# Reading a binding site: a minibinder for GemA

How does a small protein hold on to a surface that mixes greasy and polar chemistry? The site considered here, on the regulatory protein GemA from Gammaproteobacteria, sets bulky tryptophans beside tiny alanines and glycines, with charged side chains nearby. A binder has to follow that uneven relief and make up for any hydrogen bonds to water that it displaces.

Target sequence: MTDPTRTRDLKLIHIAAKQMAWDENTYRAILERITGNASAADLNAKQRSAVIDEFVRLGWKIKQRKGHRKLGTLPEDRQRLVWKIGAYLADAGRAWAYADGIARRVCKVESVRFCTPEQLHKIVAALEYDQQRRQRKANKTPPEVA

Starting binder, a 72-residue minibinder: SSLAERLLRELYAEIDELVDASGGKYSAEQRAEYRQNAASVFAQLKANGASPERLRRAKEVFSEMLREILGQ

Predicted starting complex, target first:
């Protein structure tokens, strides 16, 4: 009975996954990559520490007690942001790699798949700016007198 | 049977396959929403005169997006 950190660590890992808005497959893939095990319950204390450290490196902010901008922390909120990214890319005729490039450049994350909701919001904002620029270029002909 | 209609039908099949594989994770309303979102984008591309290459690229983007949303 000398593992008082186990319960705390598992709670933190669970909270972090929810706040990162990872779906189950992404979460399991990340755990497996770090520890070789897709189940947090089977991790020892050293492995749990490594998981928490990697979550922080991926952008998890430990201190979100007071924050309540939870719109991007639920799986369905993440889906809406990813749908927006896909819609902008399709409209612009750009490949998915374009959004991954934004994630690397702006968020220092390897791909959209690993982005936090906050980082996904930055990608959406970059794509909205790109869309507005494309629309201004398309509308260089003076507007018709209304 | 235009190219846009065929590509959209392929996306519908991908959506259905991923939703069915989820074991009930997604509601019928969510399935309809995902189909409707895809249909809206293709309707806009078609209305804007998108080339066959652009339509195929859009299909590739949406297939990848669906795997991100529904396959995970």
């Amino acid at each position: 009975m000398t593992d008082p950190t186990r319960t705390r660590d598992l709670k933190l890992i669970h909270i972090a996954a929810k706040q990162m808005a990872w779906d189950e497959n992404t979460y399991r893939a990340i755990l497996e990559r770090i520890t070789g095990n897709a189940s947090a319950a089977d991790l020892n204390a050293k492995q749990r520490s490594a998981v928490i450290d990697e979550f922080v490196r991926l952008g998890w902010k430990i201190k979100q007690r007071k924050g309540h901008r939870k719109l991007g922390t639920l799986p369905e909120d993440r889906q809406r942001l990813v749908w927006k990214i896909g819609a902008y890319l399709a409209d612009a005729g750009r490949a998915w790699a374009y959004a991954d490039g934004i994630a690397r450049r702006v968020c220092k994350v390897e791909s959209v798949r690993f982005c936090t909701p906050e980082q996904l919001h930055k990608i959406v904002a970059a794509l909205e700016y790109d869309q507005q620029r494309r629309q201004r270029k398309a509308n260089k002909t003076p507007p018709e007198v209304a | 049977s235009s190219l846009a209609e065929r590509l959209l039908r392929e996306l519908y099949a991908e959506i259905d396959e991923l939703v069915d594989a989820s074991g009930g994770k997604y509601s019928a309303e969510q399935r309809a929403e995902y189909r409707q979102n895809a249909a809206s984008v293709f309707a806009q591309l078609k209305a804007n005169g998108a080339s066959p290459e652009r339509l195929r690229r859009a299909k590739e983007v949406f297939s990848e997006m669906l795997r991100e949303i529904l396959g995970q």

Every structure and outcome here comes from computer models of the two proteins together, and none is measured. At the start, binder helices 2 and 3 meet target W83, and helix 3 also reaches target W96. Substitutions always refer to the binder, and each mutant is made from, and compared with, the best design so far.

## 1. V61E/E64Q

What happens when helix 3 gains a charge at one position and loses one at another?

Prediction: The pair is computed to be highly unfavorable. Binder V61 originally rests against target G86, L89 and A95, and binder E64 against target W96. The mutant cannot be placed reliably, so its contacts are unknown. A carboxylate in nonpolar surroundings is a plausible cause, though neither substitution is tested alone.

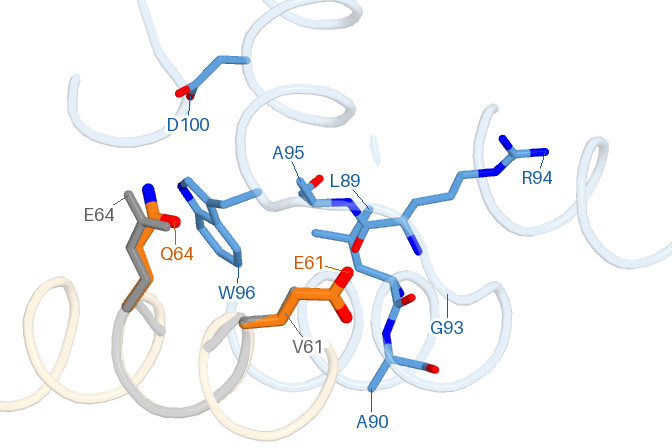
V61E/E64Q laid onto the earlier design's pose near L89, A95 and W96, with old side chains gray, new ones orange and target residues blue. Only one of the repeated predictions is pictured each time, with dashes for its possible hydrogen bonds; the description keeps to bonds found in a majority of the models.

## 2. Y34N

How does a small amide compare with an aromatic ring on helix 2?

Prediction: It ranks far better, and Y34N is carried forward. The tyrosine hydrogen-bonds to target Q79 and leans on W83. Asparagine keeps these interactions and adds a hydrogen bond to W83, while the backbone of binder V61 gains one to target W96. The shorter side chain probably lets the surfaces settle together while supplying a polar partner for W83.

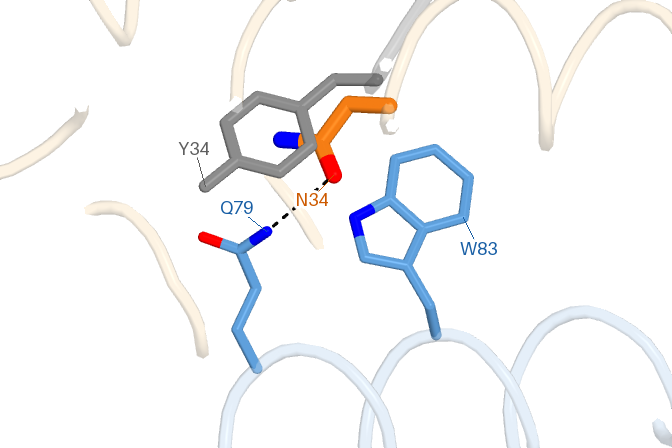
Y34N beside target Q79 and W83.

## 3. V61I

What does one more carbon do at this helix 3 position?

Prediction: The substitution is predicted to be tolerated, with no real gain, so valine stays. Isoleucine gives up target G86 for L89 and A90, keeping both the side-chain contact and the backbone hydrogen bond with W96. This patch seems to accept either branched hydrocarbon.

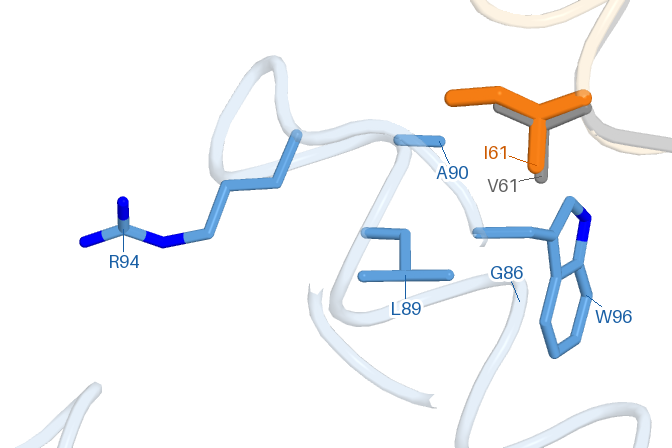
V61I near target G86, L89, A90 and W96, with the old binder laid onto the new pose.

## 4. A38E

What follows when an alanine on helix 2 becomes glutamate?

Prediction: The mutant ranks far worse. Binder A38 sits against target W83, whereas glutamate only grazes it. The binder moves, its N34 loses the hydrogen bond to W83, and its R54 and E68 approach like charges, target R134 and D100. A long, charged side chain apparently fits poorly where a methyl group meets the ring.

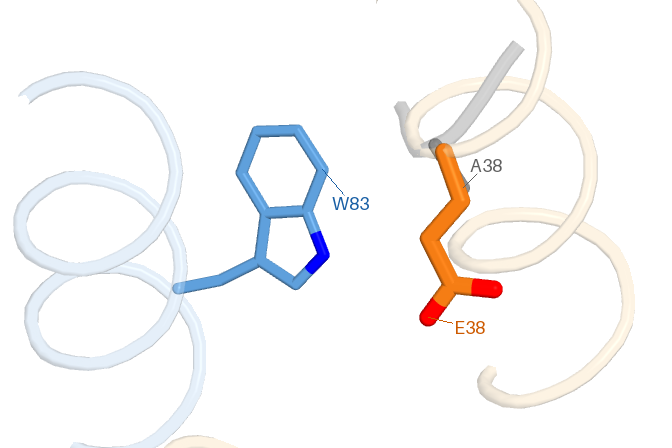
A38E next to target W83.

## 5. I15V/I69M/L70I

Does it matter which hydrophobic residues occupy helix 1 and the end of helix 3?

Prediction: This combination is computed to be unfavorable. Methionine 69 keeps target V82 and W96 and extends to V112 and R113. However, valine 15 loses isoleucine's contact with target W83, and position 70, formerly against target Q79, V82 and W83, now just brushes W83. Thinner coverage of that tryptophan may outweigh the added reach.

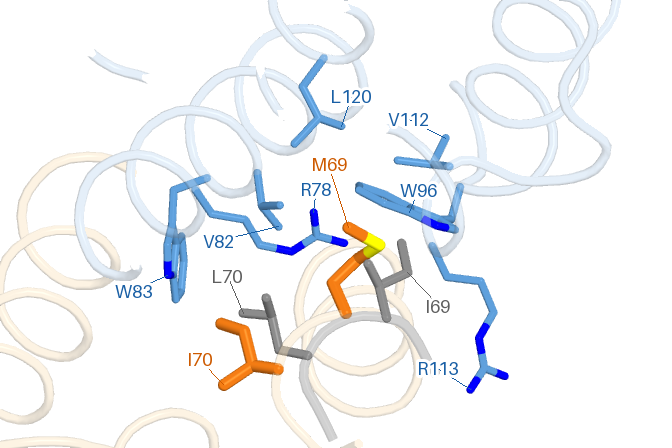
I69M/L70I among target V82, W83, W96, V112 and R113, with the old binder laid onto the new pose.

## 6. E33N/F62Y/M65Q

How do an amide on helix 2 and more polar side chains on helix 3 fare together?

Prediction: They are predicted to be severely damaging, and no dependable complex emerges. Beforehand, binder E33 forms a salt bridge with target R80, F62 covers target W83, G86, A87 and A90, and M65 lies among target V82, W83 and W96. Burying a hydroxyl and an amide there could be costly, but the blame cannot be apportioned.

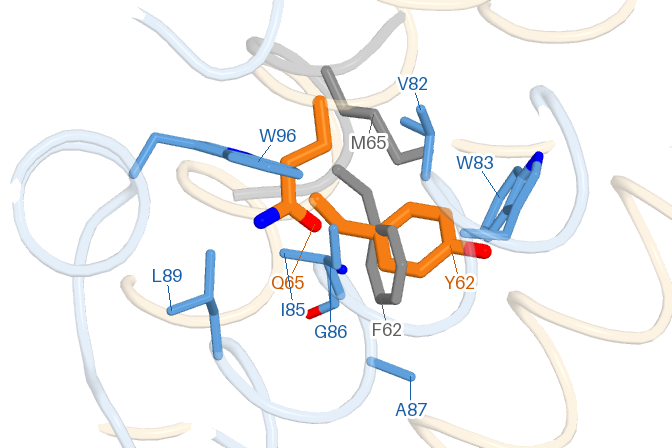
F62Y/M65Q laid onto the earlier design's pose near target V82, W83, G86, A87 and W96.

## 7. E33W/E64Q/L70I

What if helices 2 and 3 each shed an acid while a leucine becomes isoleucine?

Prediction: The ranking is essentially unchanged, and nothing is adopted. Tryptophan 33 trades the salt bridge for contact with target Q79, R80 and W83. Glutamine 64 still meets target W96, while isoleucine 70 keeps Q79 and W83 but loses V82. Since E64Q is accommodated here, suspicion in the first mutant falls more on V61E.

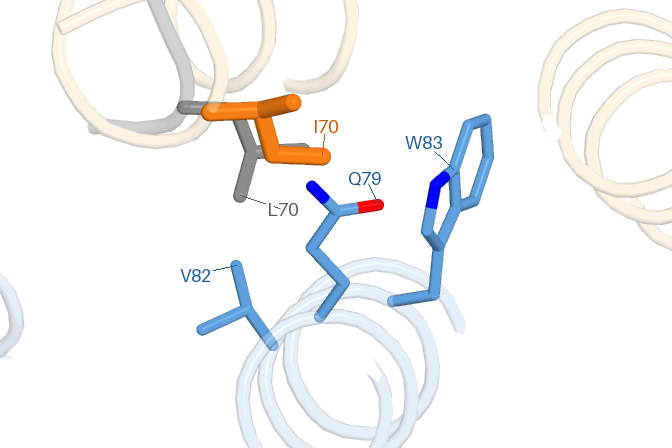
L70I beside target Q79, V82 and W83.

## 8. N34V/M65W/E68S

How does the binder respond to a valine on helix 2, with a tryptophan and a serine on helix 3?

Prediction: It ranks much worse, with no trustworthy binding arrangement. Valine cannot make the side-chain hydrogen bonds of binder N34 to target Q79 and W83, and tryptophan may crowd methionine's place among target V82, W83 and W96. Binder E68 has only marginal contact with target R113 to lose. Individual effects remain unresolved.

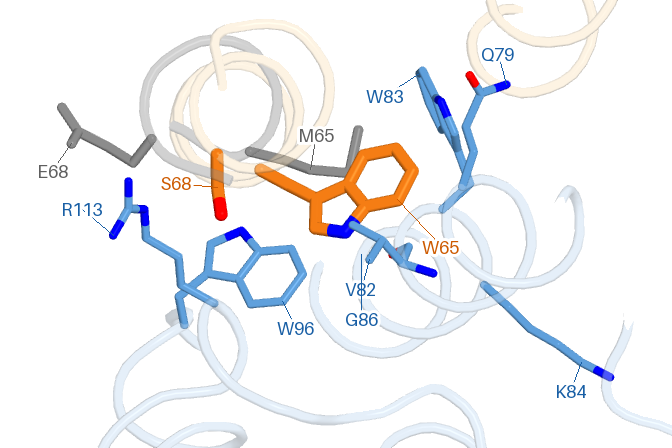
M65W/E68S laid onto the earlier design's pose near target V82, W83, W96 and R113.

## 9. N34Q/Q72R

What about a longer amide on helix 2 and an arginine at the binder's tail?

Prediction: Together they are computed to be unfavorable. Glutamine 34 still hydrogen-bonds to target Q79 and W83 but no longer nestles against the ring. At position 72, a hydrogen bond to target R113 gives way to neighboring positive charges. Looser fit and repulsion could each contribute.

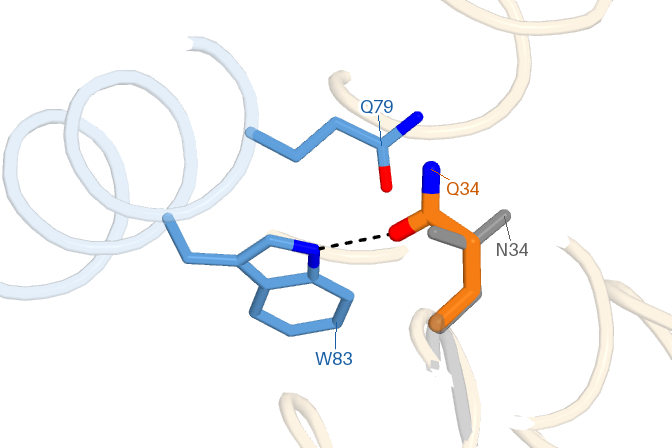
N34Q near target Q79 and W83, with the old binder laid onto the new pose.

## 10. E33P/N37S/R54Y

What comes of proline and serine on helix 2, plus tyrosine on helix 3?

Prediction: The set is predicted to be tolerated without improving the design, and is left behind. The binder repositions. Position 33 loses its salt bridge but hydrogen-bonds through its backbone to target Q79. Serine 37 also bonds to Q79, retaining asparagine's contact with W83. Position 54 switches its hydrogen bond from the backbone of target D91 to that of A87. Gains and losses seem to balance.

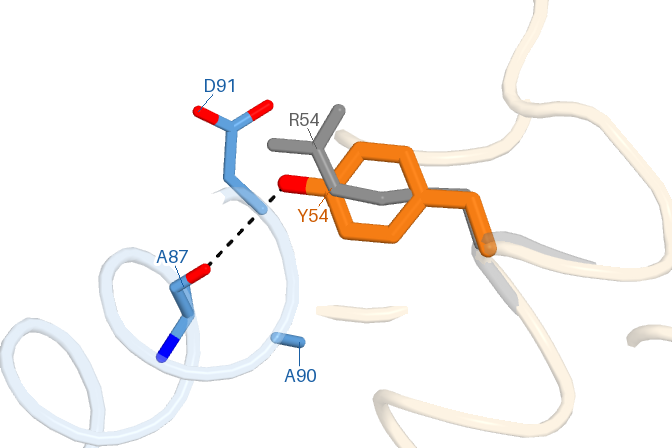
R54Y near target A87, A90 and D91, with the old binder laid onto the new pose.

## 11. F62L/I69V

What is the effect of shrinking two hydrophobic side chains on helix 3?

Prediction: The pair is predicted to be advantageous, and both substitutions are kept. Leucine 62 retains target W83 and G86 while releasing A87 and A90. Valine 69 keeps target V82 and exchanges W96 for Q79. Binder L66 now reaches target W83, and binder E68 reaches W96 and R113, suggesting that less bulk lets the helix seat differently.

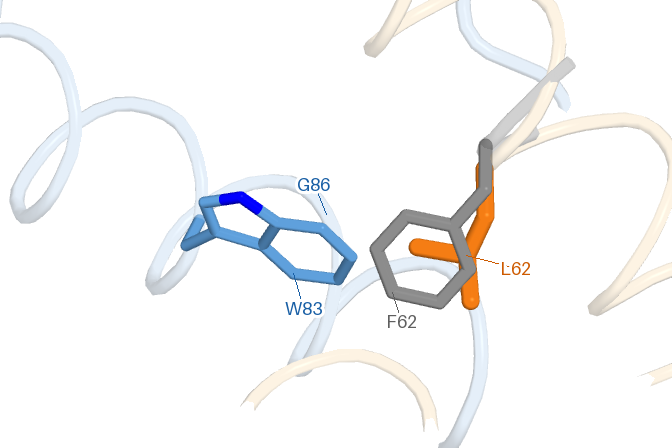
F62L beside target W83 and G86, with the old binder laid onto the new pose.

## 12. L45Y

How does tyrosine perform in place of a leucine late in helix 2?

Prediction: It is computed to be strongly unfavorable. Leucine scarcely reaches target A90 and D91, whereas tyrosine lies against them and hydrogen-bonds to their backbone. Yet binder V41, R54 and A58 lose target A87, G93 and A90, respectively. The ring may act as a wedge, making its own contacts at its neighbors' expense.

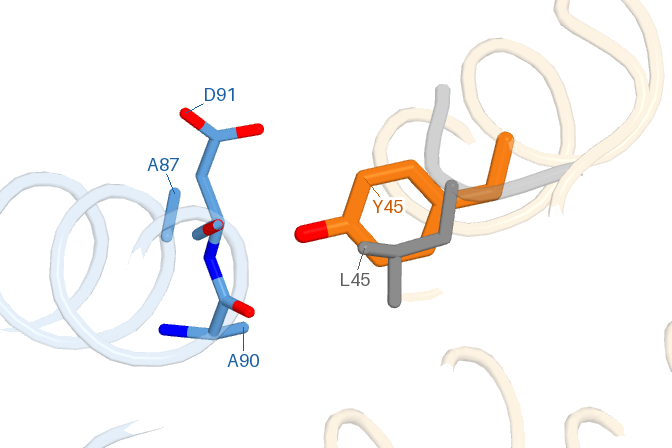
L45Y near target A87, A90 and D91.

## 13. E33R/V41I/L70F

What happens when a charge reversal on helix 2 accompanies larger hydrophobic residues on helices 2 and 3?

Prediction: This mutant ranks better and becomes the best design so far. Arginine 33 gives up the salt bridge to target R80 and meets target I62. Isoleucine 41 adds target W83 to valine's contact with A87. Phenylalanine 70 covers target Q79, V82 and W83, where leucine had ceased to make steady contact. Fuller enclosure of W83 is a reasonable explanation, though the credit belongs to the set.

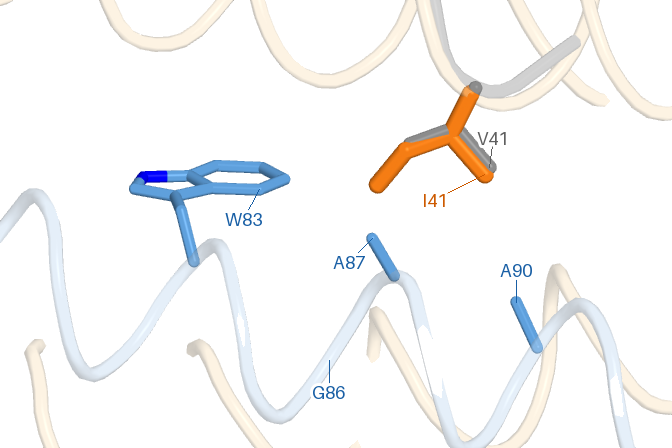
V41I among target W83, G86, A87 and A90.

## 14. E29V/I41N/M65N

How does a valine on helix 2 combine with asparagines on helices 2 and 3?

Prediction: The combination is predicted to be very damaging. Position 29 loses target L12, and position 41 keeps A87 but loses W83. Asparagine 65 retains methionine's neighbors, target V82, W83 and W96, and adds G86. Proximity may count for little when an amide leaves water without finding a hydrogen-bond partner.

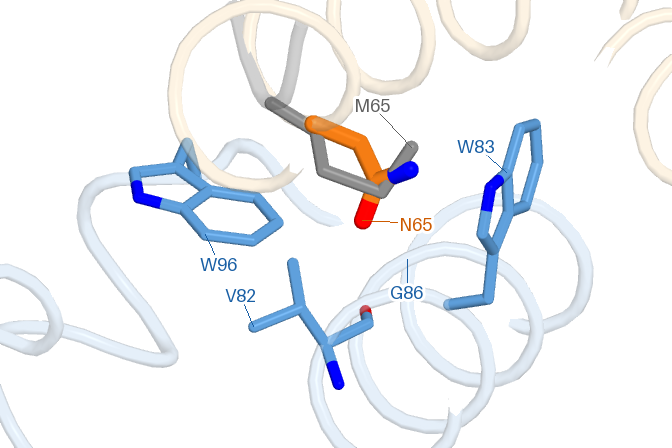
M65N among target V82, W83, G86 and W96, with the old binder laid onto the new pose.

## 15. I41V/L62Y/F70L

What if positions 41 and 70 revert while position 62, on helix 3, takes a tyrosine?

Prediction: The design ranks far worse. Valine 41 loses target W83, although leucine 70 keeps phenylalanine's partners. Tyrosine 62 spreads beyond target W83 and G86 to A87 and A90, and binder R33 nears the like-charged target R80. Phenylalanine 62 worked over the same patch earlier, so the hydroxyl is a suspect, but the contacts alone do not explain so large a drop.

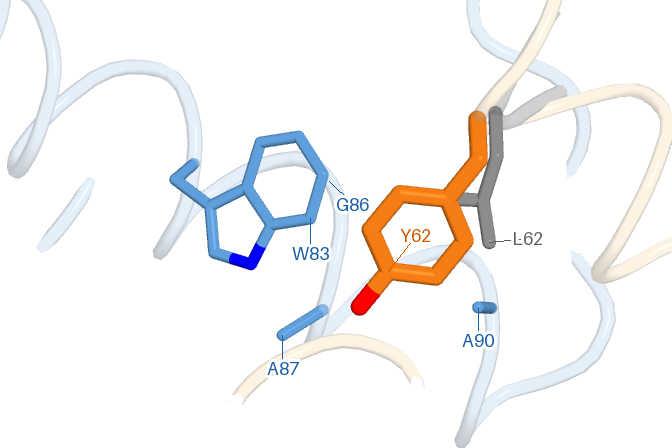
L62Y against target W83, G86, A87 and A90.

## 16. N37F/I41H

What do rings on successive turns of helix 2 bring?

Prediction: They are computed to be unfavorable. Phenylalanine 37 extends asparagine's contact with target W83 to Q79 and R80, but histidine 41 loses W83 and keeps only A87. Binder R54 gains a salt bridge to target D91, while binder A58 and V61 lose target A90 and A95. The new interactions apparently fail to repay the lost nonpolar fit.

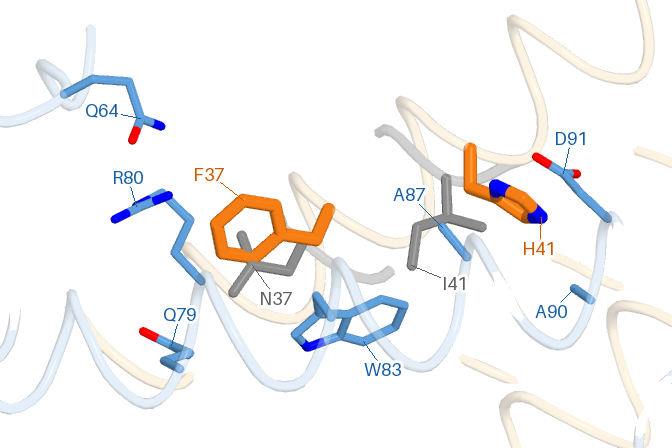
N37F/I41H near target Q79, R80, W83 and A87.

## 17. N34P/A58L

How do a proline on helix 2 and a leucine on helix 3 compare with the residues they replace?

Prediction: The pair is predicted to be heavily damaging, leaving the binder without a credible placement. Proline removes the amide that binder N34 offers target W83 and may distort the helix. Leucine could be too large where binder A58 meets target A90. Either might be responsible.

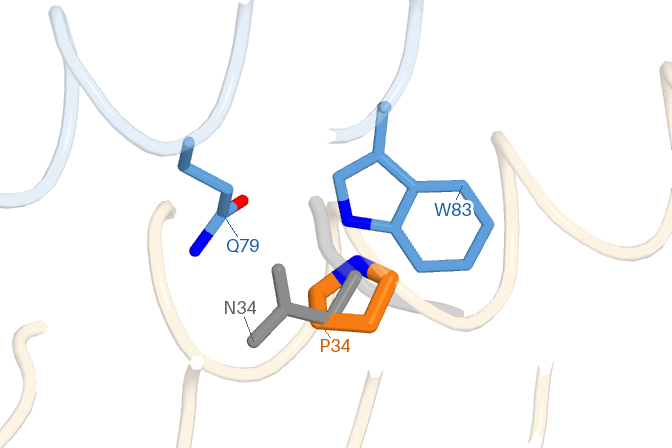
N34P beside target Q79 and W83.

## What does GemA want from a binder?

The overall best design is mutant 13, which carries E33R/Y34N/V41I/F62L/I69V/L70F. It ranks far better than the start, and its modeled interface is confident.

Final sequence: SSLAERLLRELYAEIDELVDASGGKYSAEQRARNRQNAASIFAQLKANGASPERLRRAKEVLSEMLREVFGQ

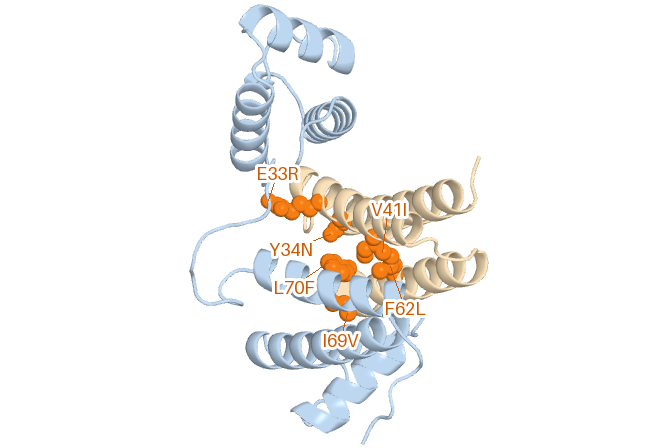
The final complex, with the target pale blue, the binder pale orange and side chains that differ from the start as orange spheres.

The predictions favor a close, largely nonpolar fit around target W83, extending to V82 and W96. On binder helix 2, they favor asparagine 34 as a hydrogen-bond partner for W83, the clearest individual gain, along with alanine 38 and isoleucine 41. On helix 3, they favor valine or isoleucine at 61, leucine 62, methionine 65, valine 69 and phenylalanine 70, though the evidence for all but 61 comes from combined substitutions. Binder A58 and R54 meet the target around A90 and D91, while positions 33, 37, 54 and 64 appear to allow some variety.

The models argue against glutamate at binder position 38 and tyrosine at 45. Less directly, they discourage polar residues at 41, 61 and 65, tyrosine at 62, and like charges near the target's arginines. Here an added contact is expected to help only if the surrounding fit survives it.